# Mutating a nanobody against CutA

The target was the divalent-cation tolerance protein CutA from Desulfomicrobiaceae.

Target sequence: MAAHVILYVTVPDEATAKTVGRALLENREAACVNILPGMRSMYWWEDAIEEAQEVVLVVKTCRHVVEAARQRIVAMHPYAVPCVIGWDMHYGHPPFLEWLEDQCAAAHQG

Starting nanobody, numbered sequentially along the chain: QVQLVESGGGLVQAGGSLRLSCTASGRTSSIHKMAWFRQAPGKEREFLATVWWSSGSTYYMDSVKGRFTISRDKGKNTVYLQMDSLKPEDTAVYYCTAVEDRPHTDPYWGQGTQVTVSS

All structures and binding outcomes here are computed, reflecting a model's assessment of the interface rather than any measurement.

## CDR1 and the start of CDR3

Round 1 put asparagine in place of the binder's Lys33, a CDR1 residue that hydrogen-bonded to the backbone of the target's Val74 and His77. Predicted affinity was lower than for the starting design, which remained the incumbent. The model could not place the variant with confidence. Asparagine was probably too short to reach the end of that target helix.

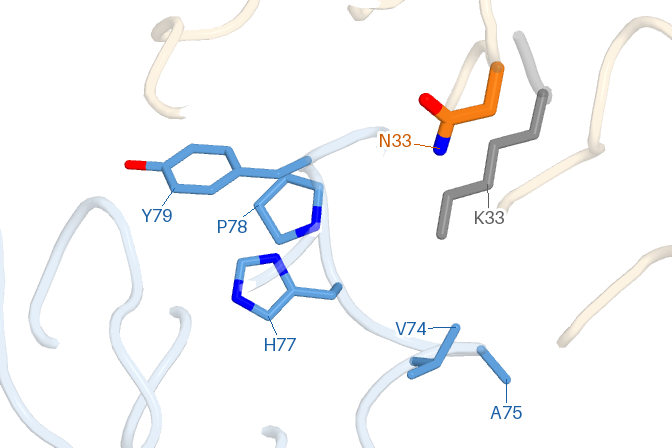
Asparagine (orange) in place of Lys33 (gray), with target residues including Val74 and His77 in blue. Only one of the repeated predictions is pictured each time, with dashes for its possible hydrogen bonds; the text counts only contacts that most of the models share.

Round 2 tried glutamine in place of the binder's His32, which lay against the target's Ala80 and hydrogen-bonded to its backbone. The variant came out behind in the prediction, again without a reliable pose. Glutamine can also form hydrogen bonds, so the ring's shape may have mattered too.

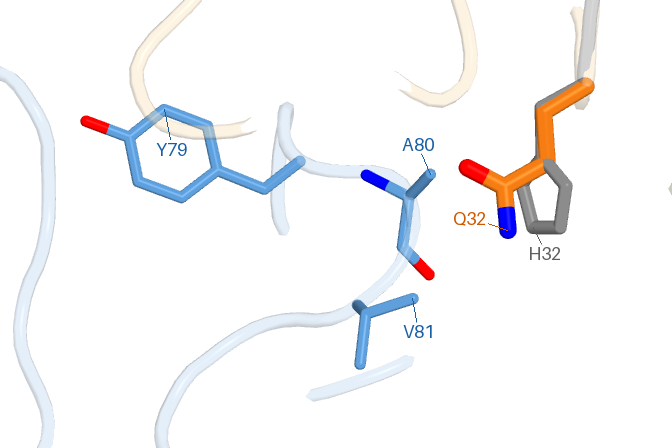
Glutamine in place of His32, overlaid on the earlier pose beside target Tyr79, Ala80 and Val81.

Round 3 placed asparagine at the binder's Asp101, a CDR3 residue that only grazed the target's Trp45 and Ala80. It was predicted to bind worse, and its placement was uncertain. Such faint contacts did not explain the loss.

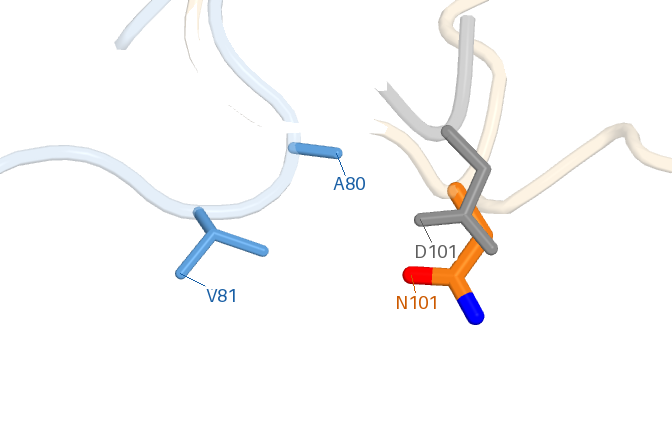
Asparagine in place of Asp101, near target Ala80 and Val81.

Next door, round 4 put phenylalanine in place of the binder's Glu100, which was also at the fringe of the target's Ala80. Predicted affinity was higher, and this became the incumbent. The ring made just as little contact, although the binder's Trp52 picked up the target's Val74. Any benefit was probably indirect, perhaps through the conformation of CDR3.

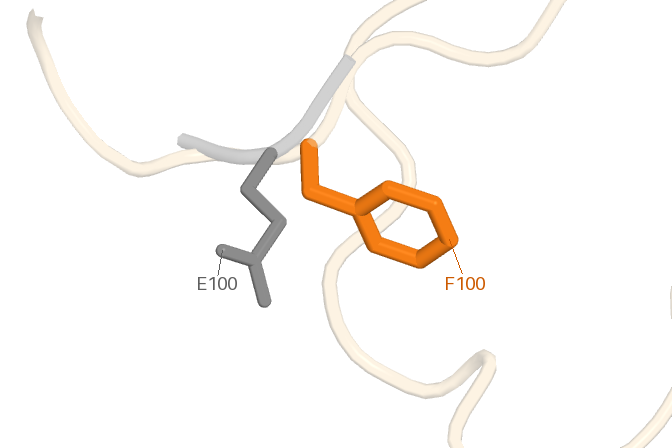
Phenylalanine in place of Glu100, with no target residue close enough to draw.

## CDR2 against the target helix

Round 5 tried arginine in place of the binder's Tyr59, which rested on the target's Gln71, Arg72 and Ala75 and hydrogen-bonded to Arg72. The variant came out far behind in the prediction and was dropped. No dependable pose emerged, but losing the ring while bringing a positive charge toward Arg72 was a plausible cause.

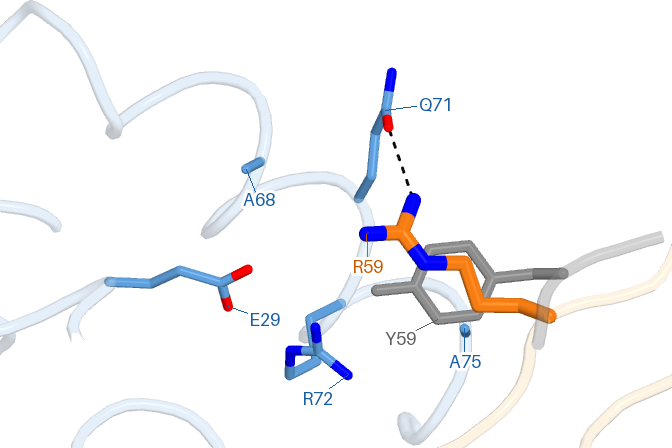
Arginine in place of Tyr59, near target Gln71, Arg72 and Ala75.

Round 6 brought the opposite charge to the same helix contacts, with glutamate in place of Tyr59. This was predicted to bind worse than the incumbent. Glutamate touched only the target's Ala75 and formed no salt bridge with Arg72, suggesting that a complementary charge could not replace the ring's coverage.

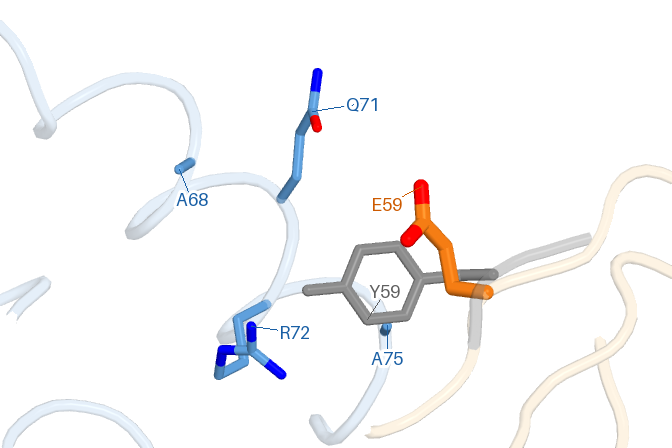
Glutamate in place of Tyr59, near target Gln71, Arg72 and Ala75.

## Around the target's Pro78 to Ala80 loop

Round 7 put phenylalanine in place of the binder's Pro107, a CDR3 residue that sat on the target's Pro78. The mutation came out ahead in the prediction and joined Phe100 in the incumbent. The new ring kept Pro78 and also reached the target's Pro12. Aromatic rings pack well against prolines, so bridging these two loops likely helped.

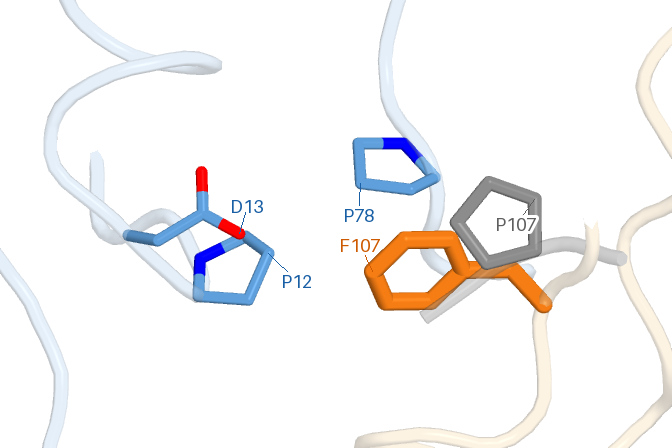
Phenylalanine in place of Pro107, beside target Pro12, Asp13 and Pro78.

Round 8 tried glutamine in place of the binder's Val99, which nestled against the target's Pro78, Tyr79 and Ala80. Predicted affinity was much lower. Glutamine kept those neighbours and even added a hydrogen bond to the Pro78 backbone, while the binder's Thr50 stopped packing against the target's Ala75. Burying a longer, polar side chain on this nonpolar patch probably cost more than the bond repaid.

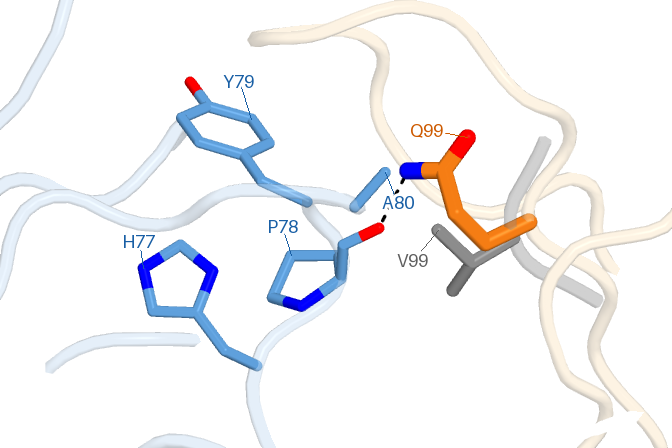
Glutamine in place of Val99, against target Pro78, Tyr79 and Ala80.

Round 9 used phenylalanine in place of the binder's His32, the residue hydrogen-bonded to the target's Ala80. The variant was predicted to bind worse. It still touched Ala80 but could not make the bond. Among other shifts, the binder's Phe107 traded the target's Pro12 for His77, and the binder's Asp106 approached the like-charged target Asp13. Histidine may have suited this spot by combining a ring with polar atoms.

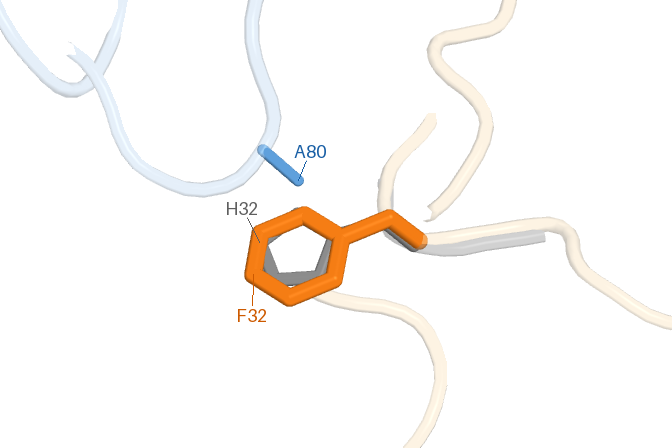
Phenylalanine in place of His32, beside target Ala80.

Round 10 put leucine in place of the binder's Phe100, which just brushed the target's Ala80. The two came out level in the prediction, so phenylalanine stayed. Leucine made equally little contact, suggesting that the earlier gain came from removing glutamate or adding hydrophobicity, with no need for an aromatic ring. The Phe107 and Asp106 shifts of round 9 recurred, weakening them as explanations for that loss.

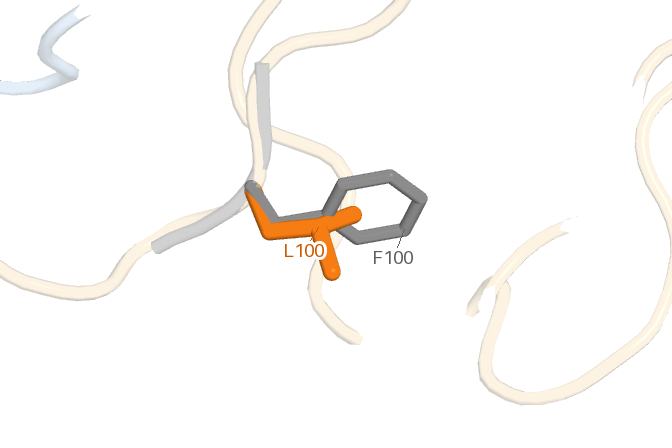
Leucine in place of Phe100, with no target residue close enough to draw.

## The helix face and the target's strand

Round 11 tried tryptophan in place of the binder's Tyr59, which spanned the target's Gln71, Arg72 and Ala75. Predicted affinity was lower. Tryptophan kept Arg72 and Ala75 but missed Gln71, and the binder's framework residue Met61 lost contact with Arg72. The larger ring apparently fitted this helix face less well.

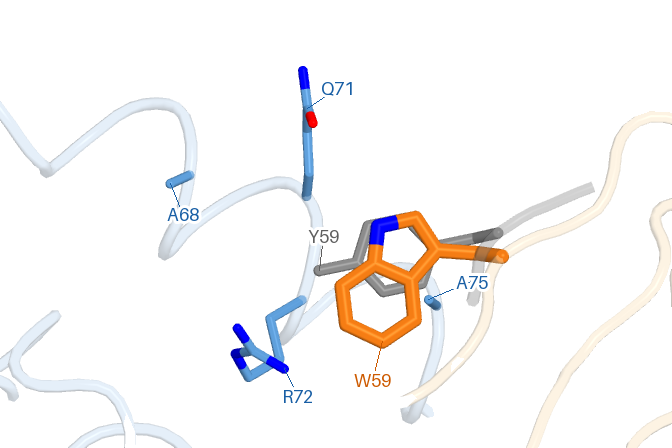
Tryptophan in place of Tyr59, near target Gln71, Arg72 and Ala75.

Round 12 put arginine in place of the binder's His104, a CDR3 residue that packed against the target's Tyr43 and Tyr79 and hydrogen-bonded to Glu54. Predicted affinity was essentially unchanged, and the incumbent stood. Arginine kept both tyrosines, hydrogen-bonded to Tyr79 and formed a salt bridge with Glu54. However, the binder's Arg102 lost its bridge to the target's Glu50, so gain and loss may have cancelled.

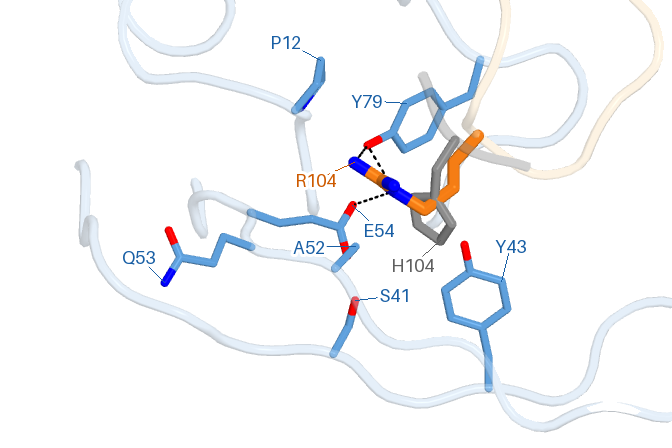
Arginine in place of His104, among target Tyr43, Glu54 and Tyr79.

Round 13 combined three binder mutations: tyrosine in place of Lys33, alanine in place of Thr50 and asparagine in place of Asp101. Lys33 had bonded to the backbone of the target's Val74 and His77, Thr50 to that of Ala75, and Asp101 had skimmed Trp45 and Ala80. The combination was predicted to bind much worse and had no trustworthy pose. Removing two backbone anchors was a likely burden, but Asn101 had also been unfavourable alone, so the blame could not be divided.

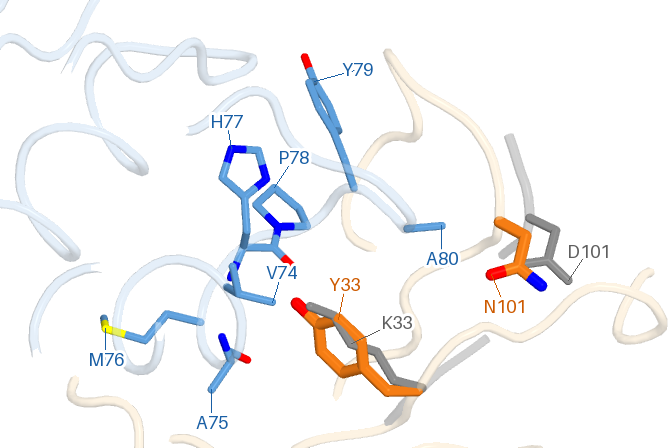
Tyrosine in place of Lys33 and asparagine in place of Asp101, overlaid on the earlier pose near target Val74 through Ala80.

Round 14 tried phenylalanine in place of the binder's Trp52, which covered the target's Ala75 from CDR2. It came out behind in the prediction. The smaller ring touched Val74 instead, and the binder's Phe107 lost the target's Pro12. Tryptophan's breadth may have helped seat the nanobody on the helix.

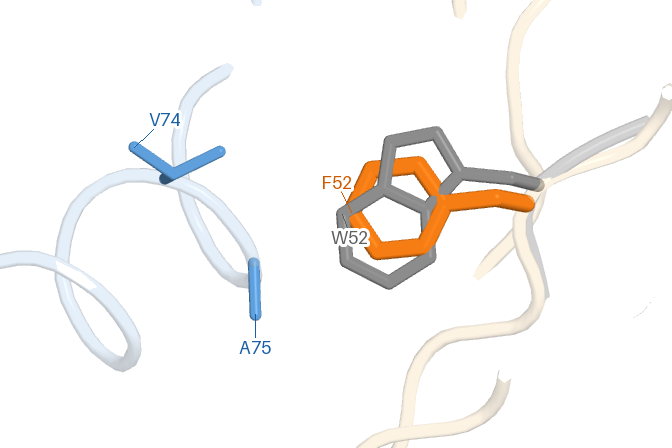
Phenylalanine in place of Trp52, beside target Val74 and Ala75.

Round 15 gave the binder serine in place of Tyr59, isoleucine in place of Val99 and lysine in place of Arg102. Tyr59 had covered the target helix, Val99 had rested on Pro78 through Ala80, and Arg102 had lain on Trp45 while pairing with Glu50. Predicted affinity was lower. Isoleucine and lysine preserved their predecessors' contacts, whereas serine scarcely reached the target's Ala75. That made the missing tyrosine the main suspect, though this round did not isolate it.

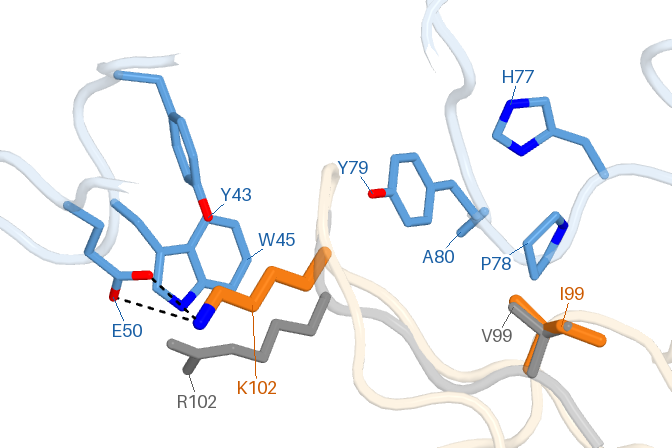
Isoleucine in place of Val99 and lysine in place of Arg102, near target Trp45, Glu50 and Pro78 through Ala80.

## CDR3 and the target's aromatic patch

Round 16 put lysine in place of the binder's His104, tyrosine in place of Thr105 and asparagine in place of Asp106. His104 had contacted the target's Tyr43, Tyr79 and Glu54, Thr105 had grazed Tyr79, and Asp106 had lacked a consistent partner. The trio came out ahead in the prediction, and all three were carried forward.

The binder's Lys104 now lay on the target's Tyr43 and Trp45, Tyr105 packed against Tyr43 and Tyr79, and Asn106 lightly touched Pro78. The salt bridge from Arg102 to the target's Glu50 disappeared. Fuller coverage of the aromatic patch, or one less negative charge, could have explained the gain, but no single mutation could be credited.

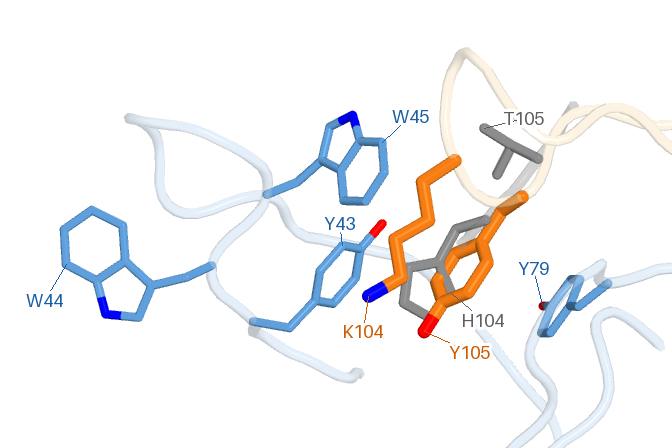
Lysine in place of His104 and tyrosine in place of Thr105, near target Tyr43, Trp45 and Tyr79, with the old binder overlaid on the new pose.

Round 17 tried isoleucine in place of the binder's Asp101, still at the margin of the target's Trp45 and Ala80. It was predicted to bind worse, with the same faint contacts. Aspartate may have supported the loop's shape, but the contacts offered no explanation.

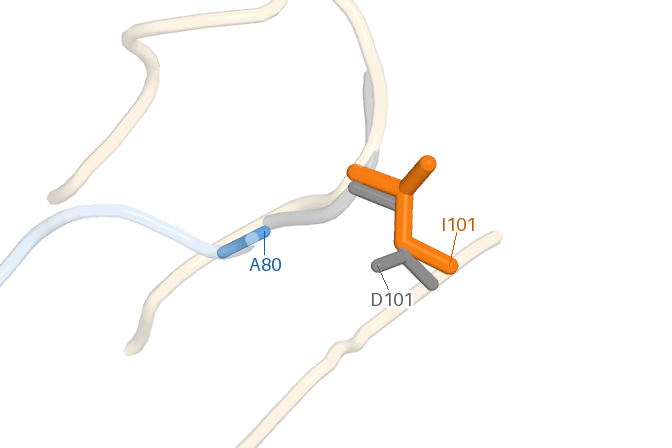
Isoleucine in place of Asp101, near target Ala80.

Round 18 put phenylalanine in place of the binder's His32, isoleucine in place of Asp101 and threonine in place of Tyr105. These had respectively bonded to the target's Ala80, grazed Trp45 and Ala80, and packed against Tyr43 and Tyr79. Predicted affinity was about the same, so the incumbent stayed.

The Ala80 bond and the tyrosine's packing went, but the binder's Arg102 regained the target's Glu50, Pro103 reached Tyr43, and Lys33 bonded to the Ala75 backbone. These gains may have compensated. Since Phe32 and Ile101 had each been unfavourable alone, the effects apparently depended on context.

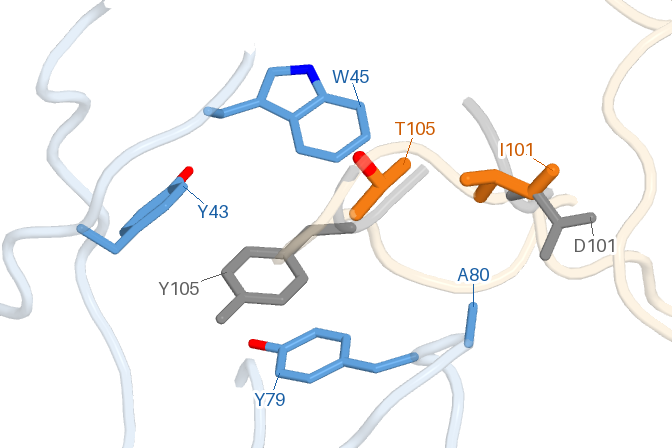
Threonine in place of Tyr105 and isoleucine in place of Asp101, near target Tyr43, Trp45, Tyr79 and Ala80.

## What the predictions favored on CutA

The best design came from round 16, carrying Phe100, Lys104, Tyr105, Asn106 and Phe107. It had a confidently modelled interface and was predicted to bind far better than the start.

Final sequence: QVQLVESGGGLVQAGGSLRLSCTASGRTSSIHKMAWFRQAPGKEREFLATVWWSSGSTYYMDSVKGRFTISRDKGKNTVYLQMDSLKPEDTAVYYCTAVFDRPKYNFYWGQGTQVTVSS

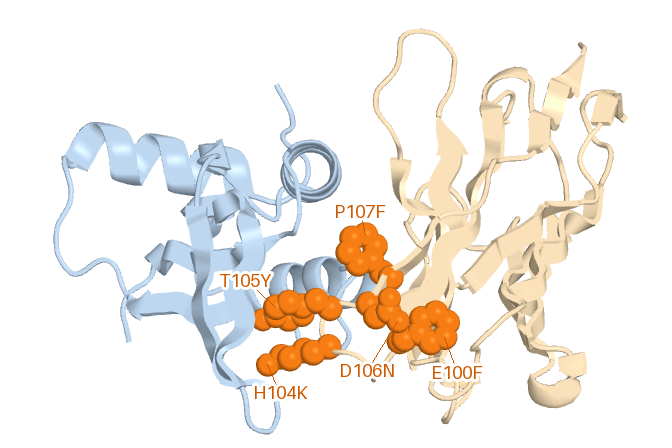
The final complex, with the target pale blue, the binder pale orange and the mutated side chains as orange spheres.

On the target helix from Gln71 to Met76, the predictions favored the binder's existing Tyr59 and Trp52, accompanied by framework Phe47 and Met61. They also favored keeping the backbone hydrogen bonds from the binder's Lys33, Thr50 and His32, although Thr50 was never changed alone and His32 was replaceable in one combination.

The target's Pro78 to Ala80 loop suited a compact hydrophobic residue at binder position 99 and an aromatic ring at 107 that extended to Pro12. Binder position 100 accepted either hydrophobic residue tried. Lys104 and Tyr105 covered the target's Tyr43, Trp45 and Tyr79, but were favored only as a package with Asn106.

The changes to avoid, by these predictions, were charged or bulkier residues at binder position 59, glutamine at 99, a smaller ring at 52, and lone replacements of His32, Lys33 or Asp101. An added hydrogen bond or salt bridge was not enough to raise predicted affinity when contacts elsewhere were lost.